Client: The target is a glutathione S-transferase from Streptosporangiaceae.

Target sequence: MTIHHLALRTDWEAAQHAGEYRISTLGRTLDEEGFIHCSADHTQLRAVHNAFYAHLTEPLLVLDIDPTHLDIRIENGYPHLYGPLPTSAVTAVHPYTP

Starting nanobody, numbered sequentially along the chain: QVQLVESGGGVVQPGRSLRLSCAASGFDIRFENIGWYRQAPGKQRELVASIDVLAGSANYADSVKGRFTISRDNSKNTMYLQMNSLKPEDTAVYYCATARPSKPISEEPDHWGQGTQVTVSS

Co-folded model of the target and the binder:
């Protein structure tokens, strides 16, 4: 079951150099939030975009994530990753489209 | 430092209206679940109105539906509770509250205001 994360392009590019992605949602890191906020489907992605990213002109990417070996907890209806996202768990990267 | 400051409470007659305000500082209310609770003397606090930031829609306790409206103004970093057709049973201390999007505001909120008294009496 693929889950998704909405990322700034610049954050994803930095993660590719580091081997792991550590940003939760705009303006918050994994360390600040305690988890990486993810989405179960495109409806949830669109809600996250509209709530937190609608003001940005910066390029946004959707990271498709294989959760098989990740500590995923469903909280308030959304998947939360407790821990860094290894870049090897990202199965596809797409530009965000509504 | 996170701070929530309520204002707008007072003494009013039944059938009248009040608008409560809650100004936030130290964080951006746009990214939070928000709500209003109330506590009458001798009673537990109860959630009367809320907005889940990701759902975007407001939820209300049955006792206030159709009379109360929660809203926010992100440019002023402020949430509001418009209370119409007030009844004596609405008498309580009203608290604004916020929670991180990871949990609903109906669970233990992360931040509370100091409270503002609303008294409805003839």
């Amino acid at each position: 079951m693929t889950i998704h994360h909405l990322a700034l392009r610049t954050d994803w590019e930095a993660a590719q150099h580091a081997g792991e992605y550590r940003i939760s949602t705009l303006g918050r890191t994994l360390d600040e939030e305690g988890f990486i906020h993810c989405s179960a489907d495109h409806t949830q992605l669109r809600a996250v975009h509209n709530a937190f990213y609608a003001h940005l002109t910066e390029p946004l990417l959707v990271l498709d994530i294989d959760p098989t070996h990740l500590d995923i907890r469903i909280e308030n209806g959304y998947p939360h990753l407790y821990g860094p996202l290894p870049t090897s768990a990202v199965t596809a990267v797409h530009p965000y489209t509504p | 430092q996170v701070q929530l400051v309520e204002s707008g409470g007072g003494v009013v007659q039944p059938g009248r209206s009040l608008r409560l305000s809650c100004a936030a500082s130290g964080f951006d209310i746009r990214f939070e679940n928000i709500g209003w609770y109330r506590q009458a003397p001798g009673k537990q606090r109860e959630l009367v109105a809320s907005i889940d930031v990701l759902a975007g829609s407001a939820n209300y306790a049955d006792s206030v539906k159709g009379r109360f409206t929660i809203s926010r103004d992100n440019s002023k970093n402020t949430m509001y509770l418009q209370m119409n057709s007030l009844k004596p049973e609405d008498t309580a201390v009203y608290y604004c509250a916020t929670a991180r999007p990871s949990k609903p505001i109906s669970e233990e909120p992360d931040h509370w205001g100091q409270g503002t008294q609303v008294t409805v009496s003839s």

Consultant: Every structure and outcome here is a computer prediction, with nothing measured in a lab.

Client: What do F31I and E32M do to the nanobody?

Consultant: Together they are predicted to be harmful. In the starting design, these CDR1 residues make different contacts: F31 rests against target F52, and E32 forms a salt bridge with target R28. The variant has no reliable pose, but losing both an aromatic ring and a charge pair is a plausible cause. The starting design remains the parent.

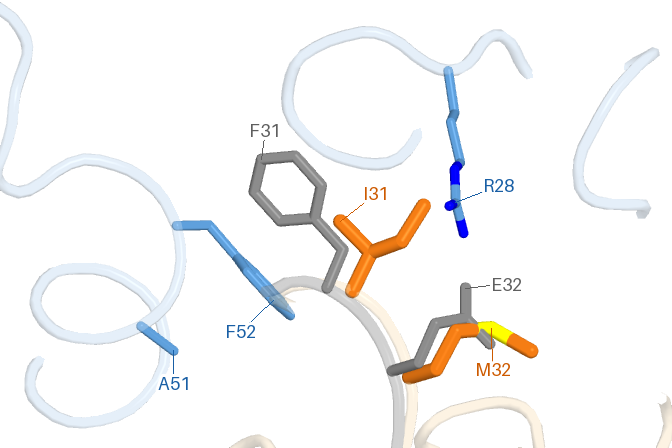
F31I and E32M are overlaid on the parent's pose near target R28, A51 and F52, with old side chains gray, new ones orange and target residues blue. Dashes in these pictures mark polar contacts in a single prediction; the text counts only contacts that most of the models share.

Client: How about R30I with K103R?

Consultant: That variant is a poorer predicted binder and is dropped. R30 hydrogen-bonds to target H55 in the parent, while K103 in CDR3 only grazes target N76. The new contacts are uncertain, though isoleucine's side chain cannot hydrogen-bond, which may contribute.

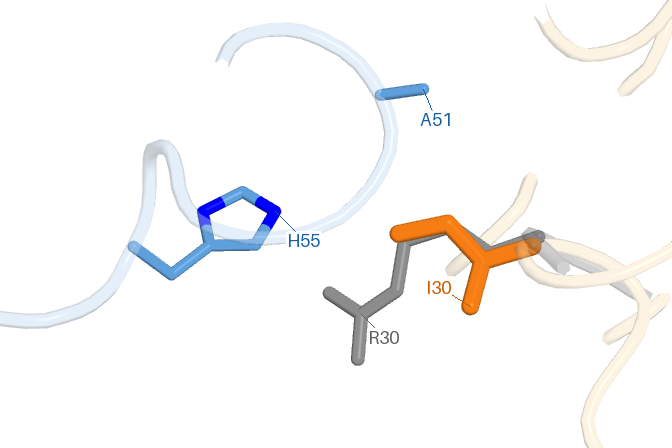
R30I is overlaid on the parent's pose beside target A51 and H55.

Client: And D52E with S57D, in CDR2?

Consultant: This pair is predicted to be helpful, and the variant becomes the parent. The longer E52 keeps the hydrogen bond that D52 makes to target N76, and position 57 has no lasting target contact either way. The contacts do not explain the gain.

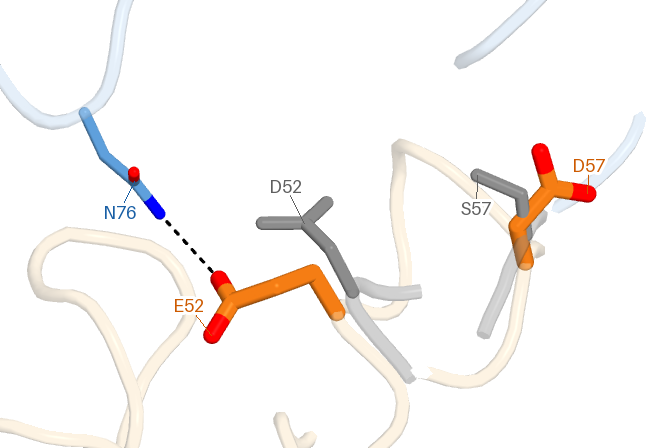
D52E and S57D appear with target N76.

Client: What happens with R30F and S102N?

Consultant: They give a much poorer predicted binder, so neither is kept. In the parent, R30 bonds to target H55 and S102 in CDR3 lies against target F35. The variant cannot be placed with confidence. Phenylalanine lacks arginine's polar groups and asparagine needs more room than serine, so either could matter.

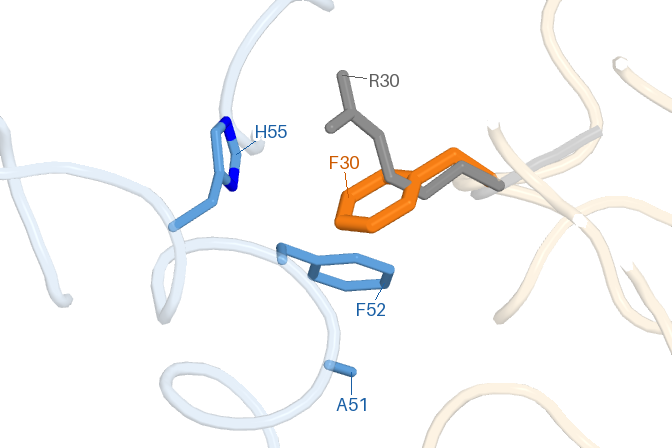
R30F is superimposed on the parent's pose near target A51, F52 and H55.

Client: Suppose S102N comes with E52D instead.

Consultant: That is predicted to be harmless but no gain, so the parent stays. D52 still hydrogen-bonds to target N76, and N102 still meets target F35. Since asparagine fits here, R30F looks the likelier culprit in the previous variant.

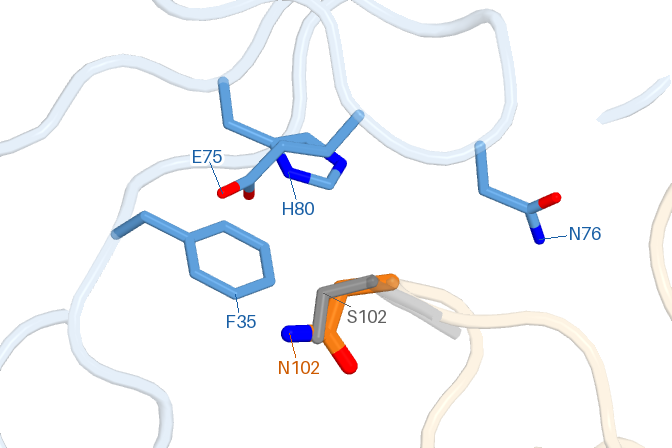
S102N is shown among target F35, E75, N76 and H80.

Client: What about F31V and N33S?

Consultant: The prediction is that they are very harmful, and they are discarded. The parent's F31 lies against target R28 and F52, while its N33 just brushes target N76. No dependable pose emerges for the variant. Valine may be too short to span both target side chains, though N33S could contribute.

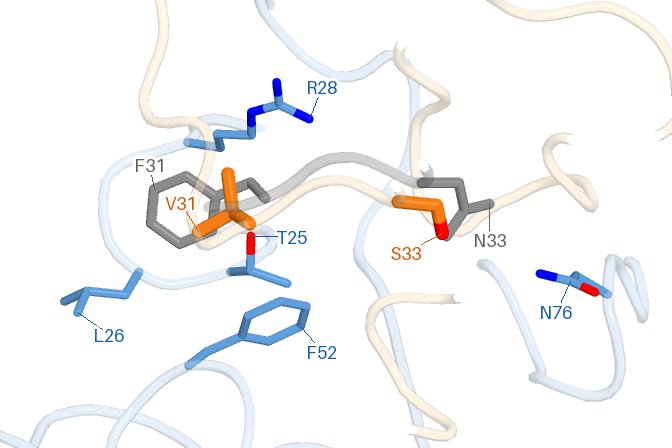
F31V and N33S are drawn with target R28, F52 and N76.

Client: How do L54V and R100H fare?

Consultant: The result is a far poorer predicted binder, and the parent stands. L54 in CDR2 nestles among target V48, F52 and Y78. R100 in CDR3 forms a salt bridge with target E33, despite lying near the positive target R28. The variant's placement is unclear, but valine shortens a hydrophobic anchor, and a mostly neutral histidine would replace the salt bridge poorly.

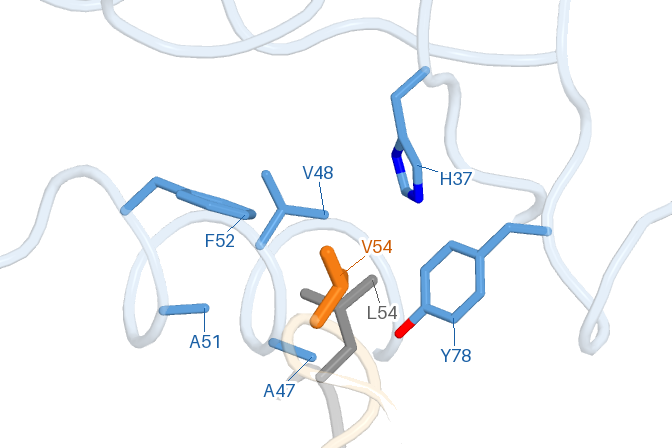
L54V is shown with target V48, F52, Y78 and their neighbours.

Client: What comes of I34V with P101I?

Consultant: This is a better predicted binder, and both mutations carry forward. Position 34 makes no steady target contact before or after. I101 retains proline's backbone hydrogen bond to target N76 and adds packing against target F35 and H37. Nearby, S102 gains contact with target E75, and R100 no longer sits close to the like charge of target R28. A branched hydrophobic side chain covering two rings plausibly explains the gain, although I34V may have a share.

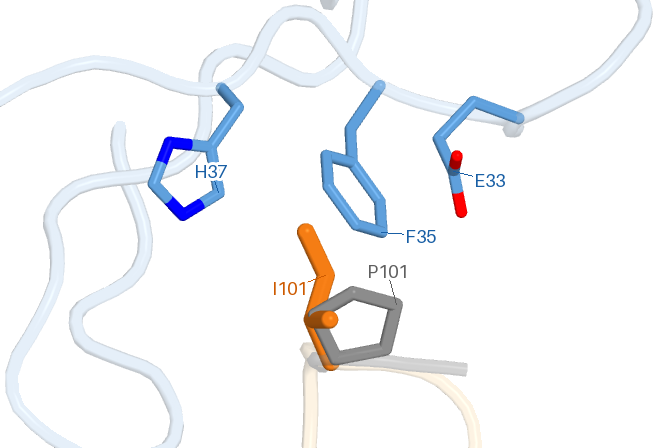
P101I appears beside target E33, F35 and H37.

Client: From that parent, what do L54V and I101N do?

Consultant: They are predicted to be strongly harmful and are not kept. V54 holds on to target V48, F52 and Y78 and even adds target H37 and A47. N101, however, only skims target F35, H37 and N76, where isoleucine has packing and a backbone bond. R100 also loses its salt bridge to target E33. This suggests that a polar amide at 101 unsettles CDR3, though it does not clear L54V.

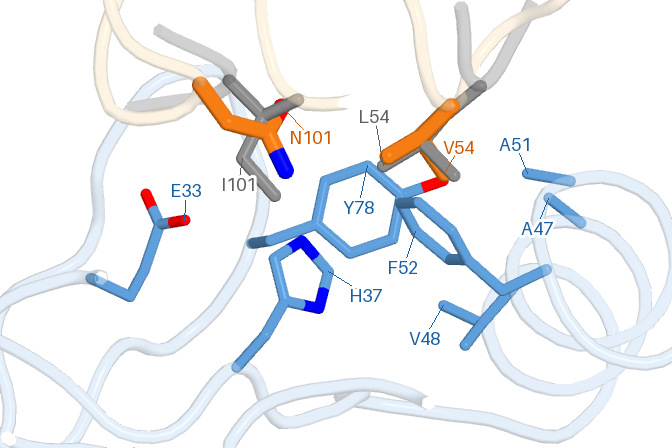
L54V and I101N are drawn with target E33, H37, V48, F52 and Y78.

Client: And N33Y with I101S?

Consultant: A much poorer predicted binder results, so the parent is unchanged. Binder N33 has only a glancing contact with target N76, whereas I101 covers target F35 and H37. With no trustworthy new pose, I can only infer that serine leaves those rings uncovered or that tyrosine crowds its surroundings.

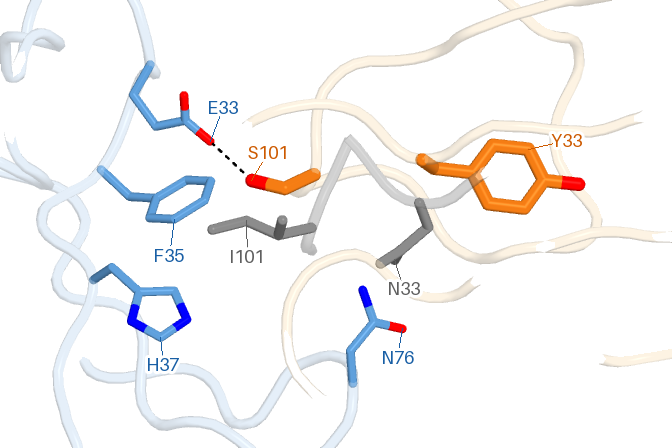
I101S and N33Y appear with target E33, F35, H37 and N76.

Client: What is the effect of F31Q and R100N?

Consultant: The pair is predicted to be harmful and is set aside. Q31 stays against target R28 and adds a hydrogen bond to it, but gives up target F52. N100 hydrogen-bonds to target E33 without arginine's salt bridge, and it touches target F35 as I101 loses that contact. The new bonds apparently do not repay the lost packing and charge pairing.

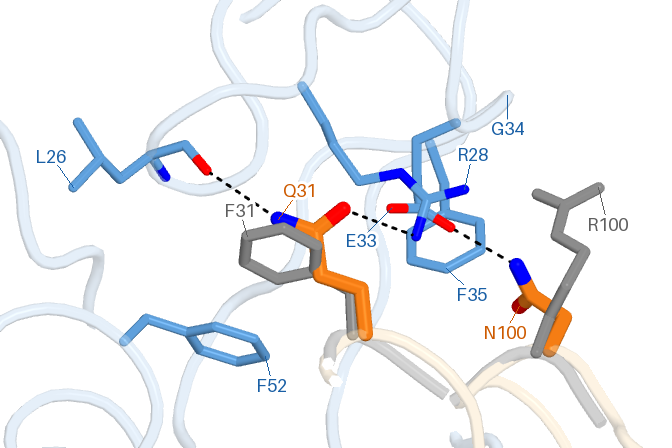
F31Q and R100N are shown near target R28, E33, F35 and F52.

Client: How about V34I with I101Y?

Consultant: Predicted binding is about the same, and the parent is retained. Position 34 still has no steady contact. Y101 keeps the backbone bond to target N76 and the contact with target H37, trading target F35 for F52. Elsewhere, F31 loses target R28, S102 loses target E75, and R100 loses a bond to the backbone of target E33 while nearing target R28 again. A large ring seems acceptable at 101, with some rearrangement.

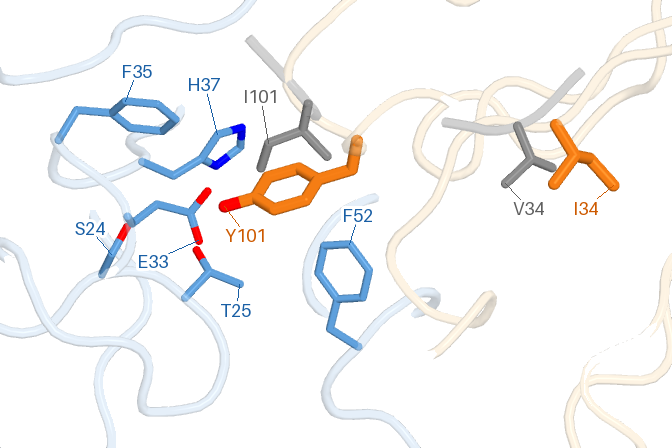
I101Y and V34I are drawn with target F35, H37, F52 and nearby residues.

Client: And I101L with K103R?

Consultant: These are predicted to be harmless, with no advantage to carry forward. Like tyrosine, L101 contacts target H37 and F52 in place of target F35 and H37, and preserves the backbone bond. R103 grazes target N76 just as lysine does. Position 101 appears to accept several bulky, largely hydrophobic shapes.

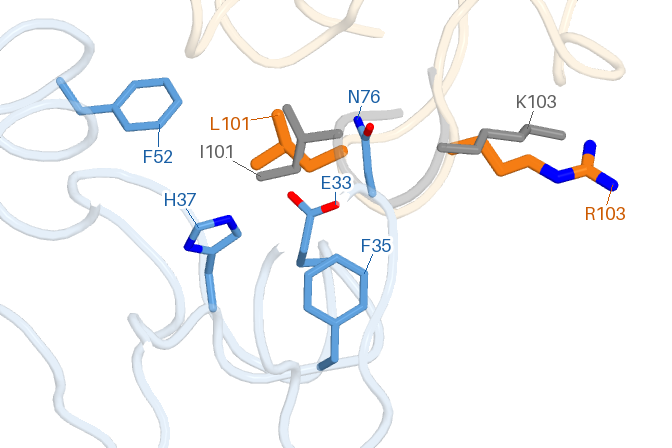
I101L and K103R appear with target F35, H37, F52 and N76.

Client: What do N33I and R100F give?

Consultant: They give a far poorer predicted binder, which is dropped. The parent's R100 holds target E33 through both a salt bridge and a hydrogen bond to its backbone, while binder N33 hardly reaches target N76. The variant's pose is unresolved. A phenylalanine side chain can make neither of arginine's interactions, a likely cost, but N33I is not tested separately.

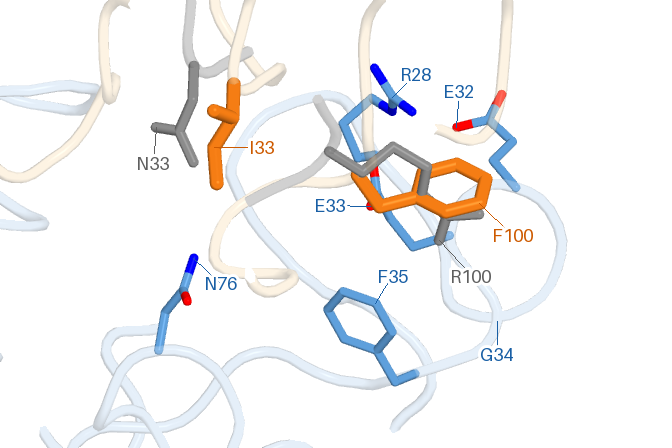
R100F and N33I are shown with target R28, E33, F35 and N76.

Client: What about I101V and S102G?

Consultant: This combination is predicted to be very harmful, and the parent stays. I101 normally lies against target F35 and H37, and S102 against target F35 and E75. No convincing pose is available afterwards. Trimming adjacent side chains may remove too much packing, and glycine may also loosen the loop.

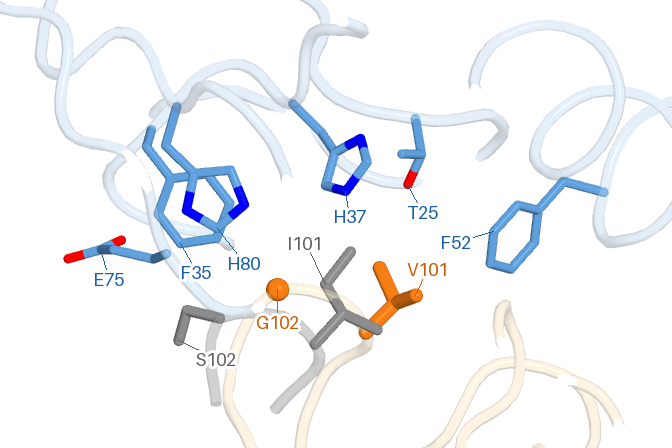
I101V and S102G are drawn among target F35, H37, F52 and E75.

Client: How does G56P with K103R turn out?

Consultant: It is predicted to be helpful, making this variant the new parent. Position 56 in CDR2 has no stable target contact as glycine or proline, and position 103 still only brushes target N76. The shifts are elsewhere: I101 picks up target F52 while L54 lets go of it. Proline may restrain CDR2 in a useful shape. K103R brings no gain alongside I101L, which points toward G56P without isolating it.

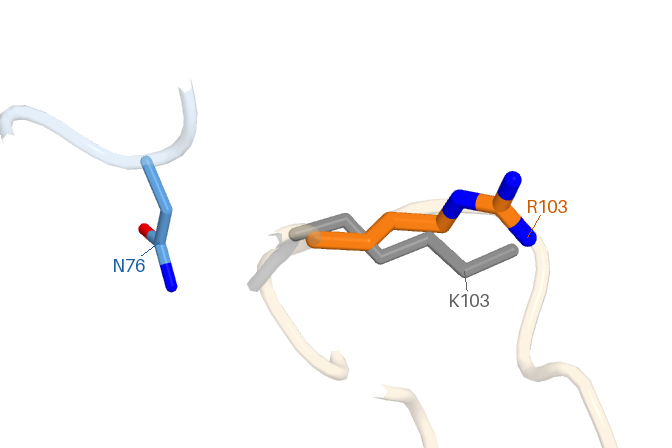
K103R is shown beside target N76.

Client: What follows from R30I and F31T?

Consultant: The variant is a much poorer predicted binder and is not adopted. In this parent, R30 rests on target F52, and F31 on target R28 and F52. I30 makes no lasting contact, T31 keeps only target F52, and I101 loses its own contact with that ring. The long CDR1 side chains seem to help seat the binder around it.

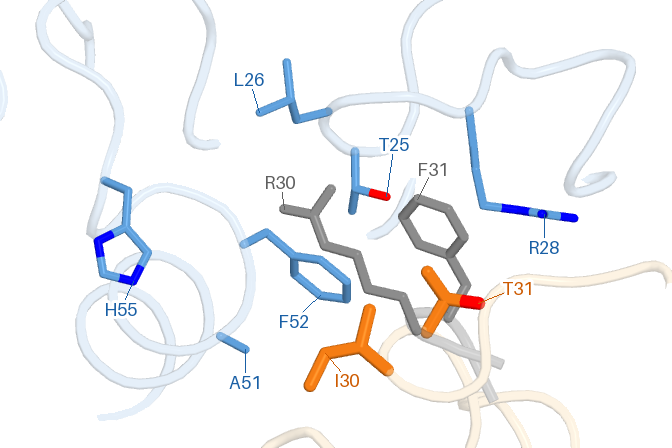
F31T and R30I appear with target R28, A51, F52 and H55.

Client: And F31D with P104H?

Consultant: These are predicted to be strongly harmful, so neither is kept. The parent has F31 against target R28 and F52, and P104 against target N76. The variant cannot be positioned reliably. Aspartate could in principle pair with target R28, but it offers little packing surface, and replacing proline may also alter CDR3's shape.

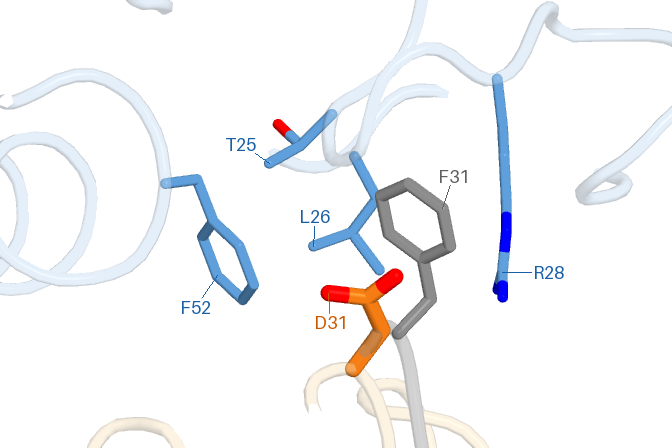
F31D is drawn near target T25, L26, R28 and F52.

Client: What do E52S and S102Q do?

Consultant: They make a far poorer predicted binder, leaving the parent in place. S52 loses the hydrogen bond to target N76, while Q102 retains serine's contacts with target F35 and E75. Both aspartate and glutamate make that bond, so serine may lack the reach or the acceptor group needed. A cost from glutamine's bulk remains possible.

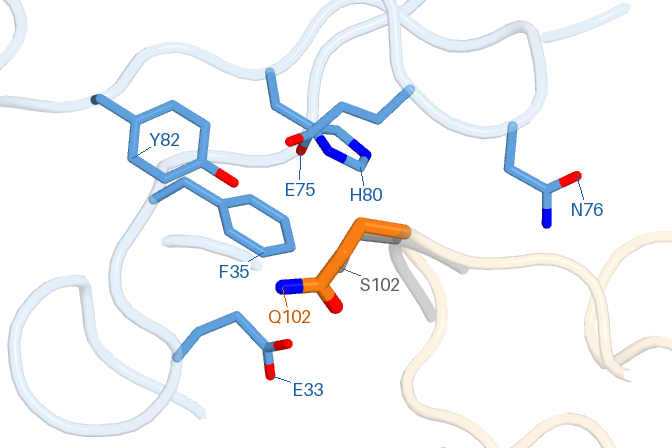
S102Q is shown among target F35, E75, N76 and H80.

Client: Which design is best overall?

Consultant: It is the one carrying I34V, D52E, G56P, S57D, P101I and K103R. It is a far better predicted binder than the start, although confidence in its modelled interface is only moderate.

Final sequence: QVQLVESGGGVVQPGRSLRLSCAASGFDIRFENVGWYRQAPGKQRELVASIEVLAPDANYADSVKGRFTISRDNSKNTMYLQMNSLKPEDTAVYYCATARISRPISEEPDHWGQGTQVTVSS

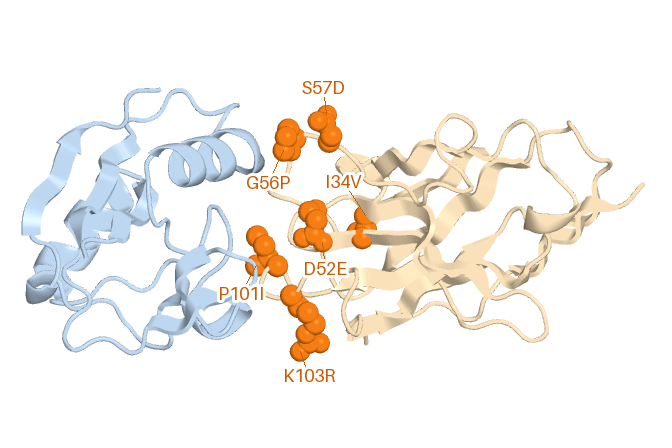
The whole final complex is shown with the target pale blue, the binder pale orange and side chains that differ from the start as orange spheres.

Client: So what does this target want from a binder?

Consultant: The predictions favor hydrophobic cover for the target's rings, flanked by polar anchors. Because the mutations come in pairs, each single-position preference is an inference.

At binder position 101, they favor bulk against target F35, H37 and F52, with the backbone bond to target N76 intact. Isoleucine serves, and variants with leucine or tyrosine do about as well. They also favor F31 against target R28 and F52, and L54 against target A47, V48 and Y78. Binder R30 and V53 complete the cover of target F52.

For anchors, they favor arginine at 100, which in the final model hydrogen-bonds to the backbone of target E33, and an acidic residue at 52 facing target N76. Serine at 102 lies against target F35 and E75, with asparagine apparently tolerated, and P104 rests on target N76. Binder V34, P56 and D57 accompany predicted gains without steady contacts, so positions off the interface deserve attention too.

The predictions argue against small or polar residues at 101, nonaromatic replacements for F31, shortening L54, serine at 52, and giving up either R30 or R100. Every variant that changes binder N33 is also a much poorer predicted binder, though always with a second mutation that could explain it.